The target is a DinB-like domain-containing protein from Paenibacillus, and the sequence used here may be just one domain of it. Its binding site combines a largely hydrophobic helical surface with a stretch rich in glutamate and proline and a neighbouring strand and loop. The binder is a helical miniprotein of 63 residues.

Target sequence: MVKFQDIIPYMDNVRQQLMNVLDSFGPEEKELREKPEGWTVTEVVEHISKLEGMILYQLKNAMLTEFIGPSEPLDEKKTDVMDILKSSGIIGQKIEAPEQARPSGTISYEEAIQKLEDMRAATKAFLPKLTERNTNELLFPHPFGFELNANQWAHFIAIHESTHIRQLQRIREANL

Starting binder sequence: MQTLEEVKKSVKRDVLAVKKKDPKNYGEMYYVFMFAAYYLEANGFSEEEIQELKDYYQEVLAQ

All structures and binding effects described here come from computational models and are not experimental findings.

Initially, binder helix 2 lays Tyr31, Met34, Phe35 and Tyr38 across a target surface that includes Leu51, Met54, Tyr57 and Pro98. Binder helix 1 makes polar contacts with target Glu99 and Gln100. Each mutant is made from the current lead, the best design so far, and its substitutions are kept only if it becomes the new lead.

The first mutant is p.Leu16Lys+p.Ala17Arg. Predicted outcome: gain of affinity. Neither original helix 1 residue touches the target steadily, nor does Lys16. Arg17, however, is long enough to reach target Glu96, packing against it and forming a salt bridge. The substitutions arrive together, so their shares cannot yet be separated. Both are carried forward.

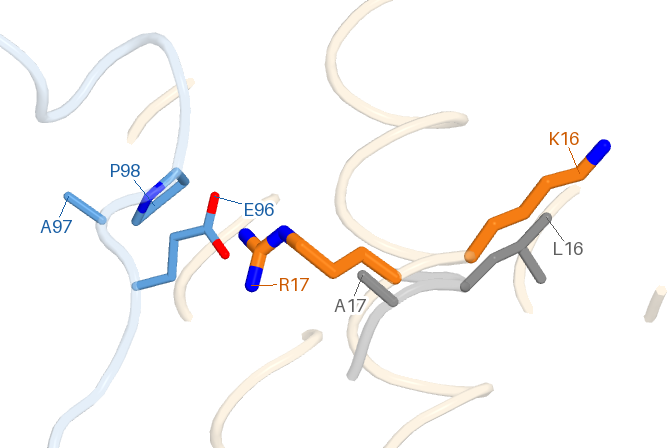
The p.Leu16Lys+p.Ala17Arg site with target Glu96, Ala97 and Pro98; close-ups show old side chains in gray, new ones in orange and target residues in blue. The close-ups each come from a single predicted structure, whose polar contacts are dashed; some don't hold up in repeat predictions, and the text doesn't count them.

Relative to the current lead, p.Arg17Ala is predicted to weaken the association. Alanine cannot reach target Glu96, and binder Glu28 also loses its packing on target Ile95. Because Lys16 remains, this reversal isolates a contribution from Arg17, which is retained.

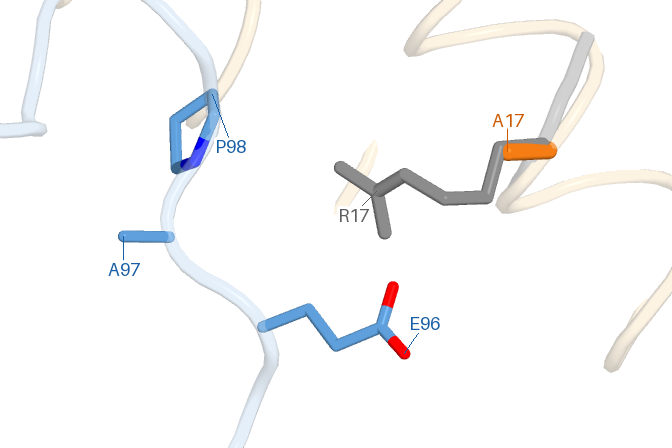
Substitution p.Arg17Ala beside target Glu96, Ala97 and Pro98.

With p.Ser10Asn, the binder is expected to hold the target about as firmly. This helix 1 position still packs on target Glu99 but gives up its hydrogen bond to Gln100. Other contacts shift, including a new hydrogen bond from binder Tyr30 to target Gln58, and may compensate. Ser10 stays.

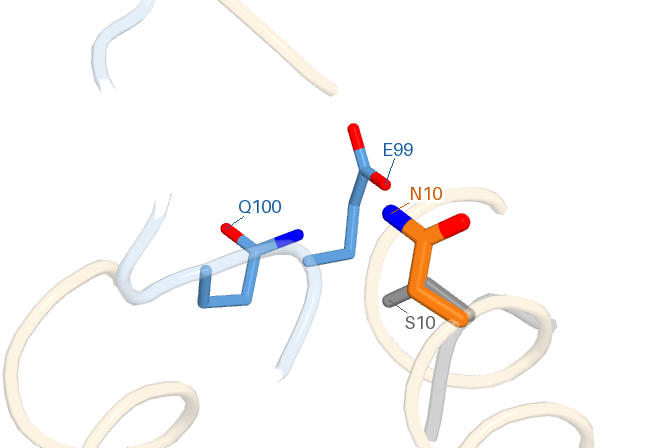
Substitution p.Ser10Asn with target Glu99 and Gln100.

For p.Arg17Ala+p.Tyr56Phe, the prediction is a loss of affinity. The salt bridge to target Glu96 disappears again, while position 56 in helix 3 makes no steady contact as either aromatic residue. Removing the arginine could account for the result, leaving the effect of Phe56 unknown. Neither substitution is kept.

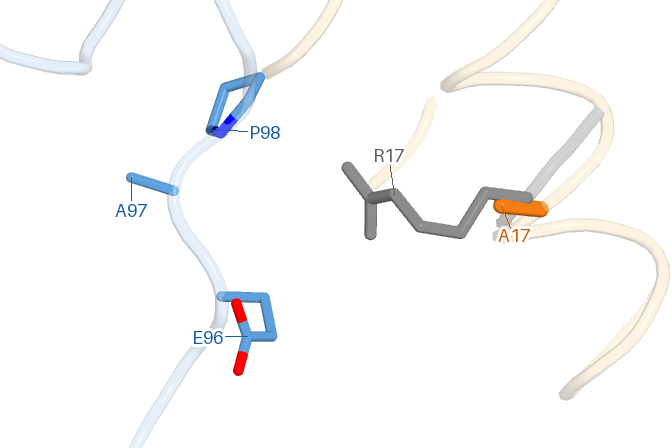
The p.Arg17Ala substitution of this pair, near target Glu96, Ala97 and Pro98.

Compared with the current lead, p.Met34Ile leaves the modelled association essentially unaltered. The shorter, branched side chain in helix 2 keeps target Met54 and Tyr57 but loses Gln58, which now hydrogen-bonds to binder Tyr30. Met34 remains in the lead.

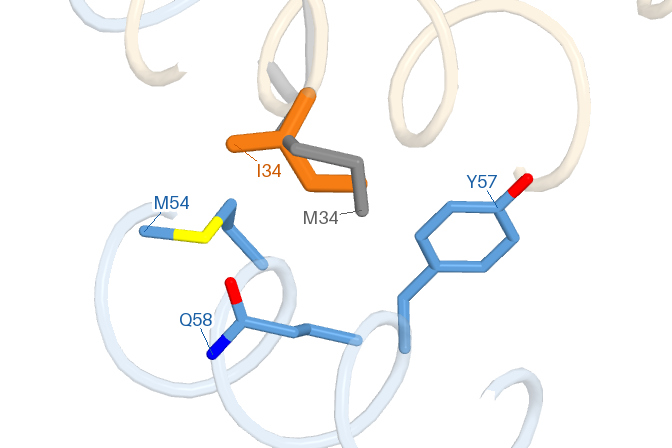
Substitution p.Met34Ile against target Met54, Tyr57 and Gln58.

With p.Val32Tyr, the binder is predicted to hold the target far less firmly. Both residues pack on target Pro98 from helix 2, but the mutant loses helix 1 contacts: Ser10 with target Glu99, and Asp14 with target Pro98 and the Glu99 backbone. The bulky ring probably pushes helix 1 away from this loop. Val32 is retained.

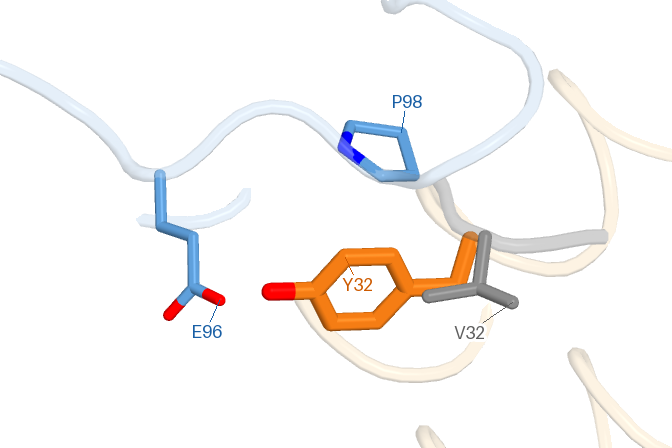
Substitution p.Val32Tyr near target Glu96 and Pro98.

The next mutant is p.Gly27Leu. Predicted outcome: loss of affinity. Gly27, in helix 2, only grazes target Pro141, His142 and Pro143. Leucine packs on target Pro143 and Phe146, but binder Tyr31 trades target Leu51 and Pro98 for Trp153, and binder Glu28 leaves Pro143. The added side chain seems to disturb how the helix sits, and the lead keeps glycine.

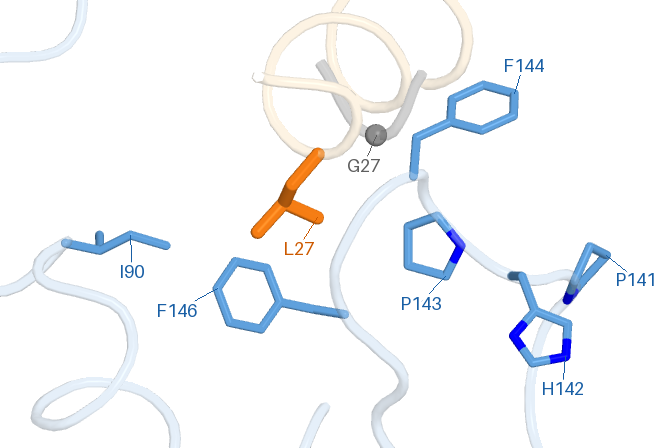
Substitution p.Gly27Leu among target Ile90, Pro141 to Phe144, and Phe146.

Relative to the current lead, p.Arg17His+p.Tyr38Leu greatly weakens the predicted association. It replaces both the partner of target Glu96 and the helix 2 ring covering target Gly53, Met54 and Tyr57. The mutant cannot be placed reliably on the target, so its contacts are unknown and neither substitution can be singled out. Both are discarded.

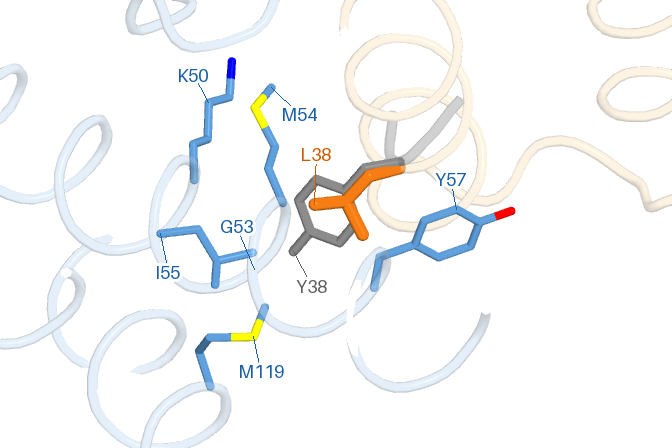
Substitution p.Tyr38Leu with target Lys50, Gly53, Met54, Ile55, Tyr57 and Met119.

With p.Gln2Asn, the computed grip on the target is about as firm. Gln2, in the N-terminal loop, hydrogen-bonds to target Glu99 and Gln100, whereas the shorter asparagine just brushes Gln100. Such peripheral bonds may be worth little because water can replace them. The lead is unchanged.

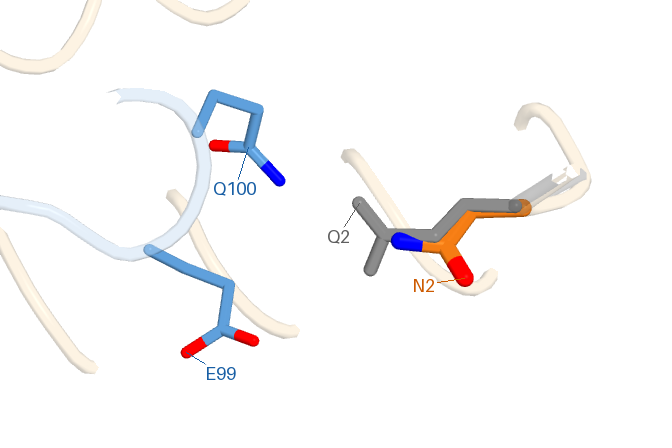
Substitution p.Gln2Asn beside target Glu99 and Gln100.

For p.Met34Leu, the prediction is no appreciable change in affinity. Leucine keeps target Met54 and Gln58 but loses Tyr57. All three hydrophobic residues tried here touch target Met54, suggesting that covering it matters more than exact shape. Methionine stays.

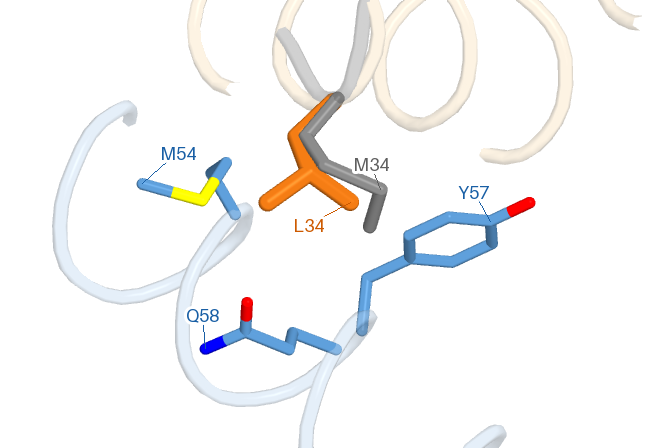
Substitution p.Met34Leu against target Met54, Tyr57 and Gln58.

Against the current lead, p.Glu28Phe is not expected to alter the association appreciably. The ring, in helix 2, keeps target Ile95 and Pro143 and adds Pro98, but binder Asp14 and Phe35 both lose their packing on that proline. One contact apparently replaces others, and Glu28 is retained.

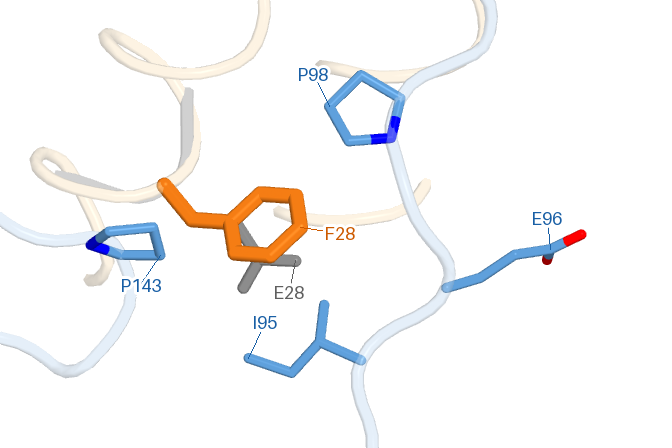
Substitution p.Glu28Phe among target Ile95, Glu96, Pro98 and Pro143.

With p.Glu41Leu, the binder is modelled to hold the target less firmly. Both side chains pack on target Tyr57 from the far end of helix 2, so the contacts do not explain the loss. This edge position may be too exposed to reward a hydrophobic residue. Leucine is not kept.

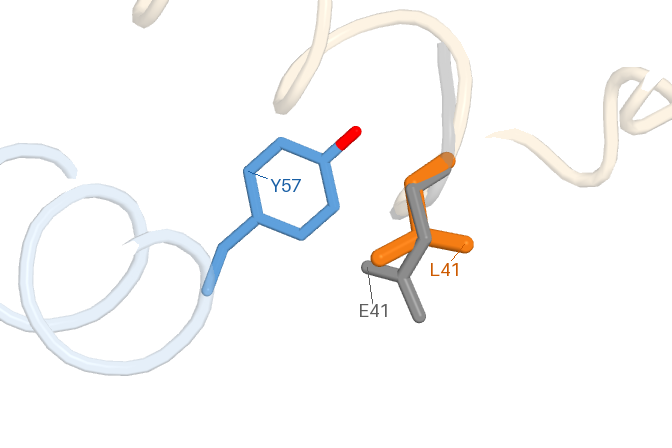
Substitution p.Glu41Leu next to target Tyr57.

The next mutant is p.Tyr31Trp. Predicted outcome: gain of affinity. Tyr31, in helix 2, packs on target Leu51, Met54, Pro98 and Pro143. Tryptophan gives up Pro98 but keeps the others and reaches target Trp153 and Phe156. The larger indole plausibly fills this hydrophobic pocket more completely, outweighing a lost contact between binder Phe35 and target Lys50. Trp31 joins Lys16 and Arg17 in the lead.

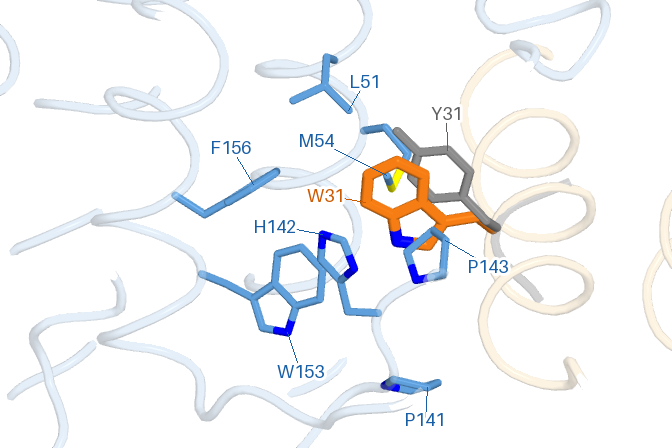
Substitution p.Tyr31Trp with target Leu51, Met54, Pro141 to Pro143, Trp153 and Phe156.

Relative to this new lead, p.Arg17Gln+p.Phe35Tyr weakens the predicted association. Neutral glutamine loses target Glu96, although it also removes a positive charge from beside target Arg102. Tyr35 keeps the helix 2 contacts of phenylalanine with target Leu51, Met54, Pro98, Gln100 and Ala101. The missing salt bridge is a likely cause, but a cost from the added hydroxyl cannot be excluded. Neither substitution is kept.

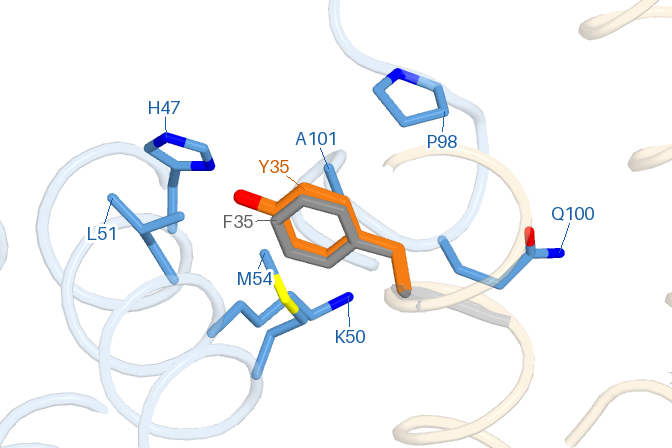
Substitution p.Phe35Tyr among target His47, Lys50, Leu51, Met54, Pro98, Gln100 and Ala101.

With p.Glu41Asn, the binder is predicted to hold the target more firmly. Asparagine still packs on target Tyr57. Elsewhere, binder Tyr38 gains target Lys50 and binder Asp14 approaches the like-charged target Glu99, while binder Gln2 and Tyr39 each lose a contact. These mixed shifts offer no clear explanation. Since leucine also removes the charge yet fares worse, a small, neutral, polar residue may suit this edge best. Asn41 is carried forward.

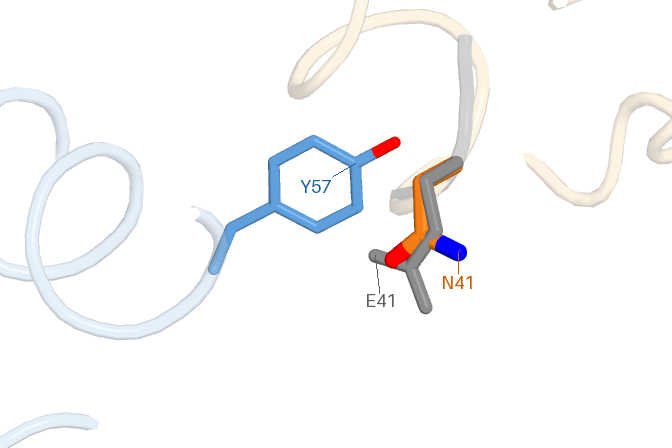
Substitution p.Glu41Asn next to target Tyr57.

For p.Arg13Gln, the prediction is a loss of affinity. Arg13, in helix 1, forms a salt bridge with target Glu99, whereas glutamine makes no steady contact. New packing elsewhere and fewer like-charge approaches apparently cannot make up for that ion pair. Arg13 stays.

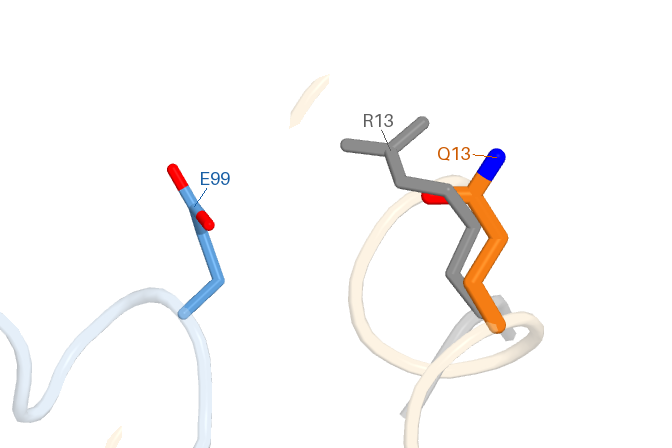
Substitution p.Arg13Gln beside target Glu99.

Compared with the current lead, p.Gly27Glu greatly weakens the modelled association. Glutamate packs on target Pro141, Pro143 and Gly145, none of which offers a countercharge. As with leucine, extra contact brings no benefit, suggesting that space is tight here; partly burying a charge may add to the penalty. Gly27 is retained.

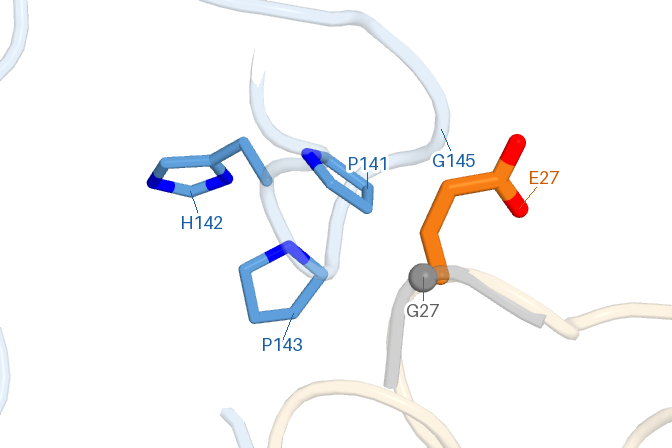
Substitution p.Gly27Glu against target Pro141, His142, Pro143 and Gly145.

With p.Tyr38Phe, the binder is expected to hold the target less firmly. The ring still covers target Gly53, Met54 and Tyr57 but no longer touches Lys50. The hydroxyl may extend the side chain toward that polar neighbour, although no hydrogen bond is seen. Tyr38 stays.

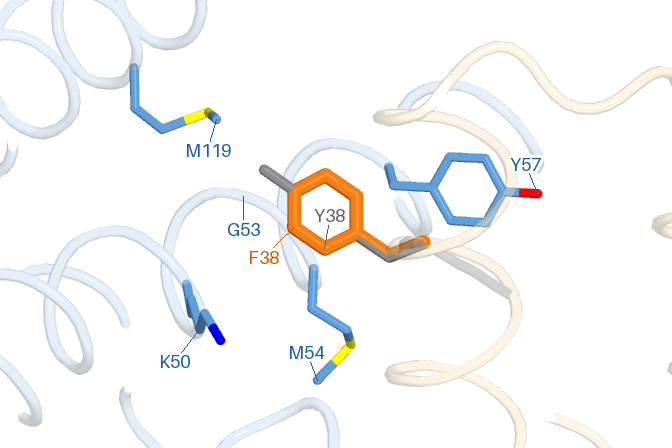
Substitution p.Tyr38Phe with target Lys50, Gly53, Met54, Tyr57 and Met119.

The best design overall is p.Leu16Lys+p.Ala17Arg+p.Tyr31Trp+p.Glu41Asn. Its interface is modelled with confidence, and its predicted binding is far stronger than that of the starting design.

Final binder sequence: MQTLEEVKKSVKRDVKRVKKKDPKNYGEMYWVFMFAAYYLNANGFSEEEIQELKDYYQEVLAQ

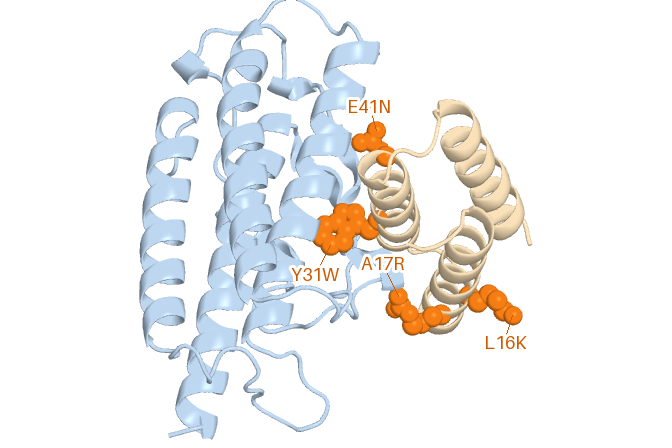
The final complex, with the target in pale blue, the binder in pale orange and side chains that differ from the start as orange spheres.

For this target, the predictions favor a hydrophobic face on binder helix 2, flanked by positive charges on helix 1. Position 31 prefers tryptophan, which reaches past target Leu51 and Met54 to Trp153. Phe35 lies beside it, and position 38 prefers tyrosine to phenylalanine. Position 34 accepts methionine, isoleucine or leucine over target Met54, while the edge position 41 does best with asparagine against target Tyr57. Arginines at 13 and 17 pair with target Glu99 and Glu96, and removing either lowers predicted affinity. Positions 2, 10 and 28 tolerate the substitutions tried.

The models disfavor a side chain at position 27, a bulky ring in place of Val32 and leucine at position 41. Added bulk appears useful where the target has a pocket to receive it, and costly where the two proteins already fit closely.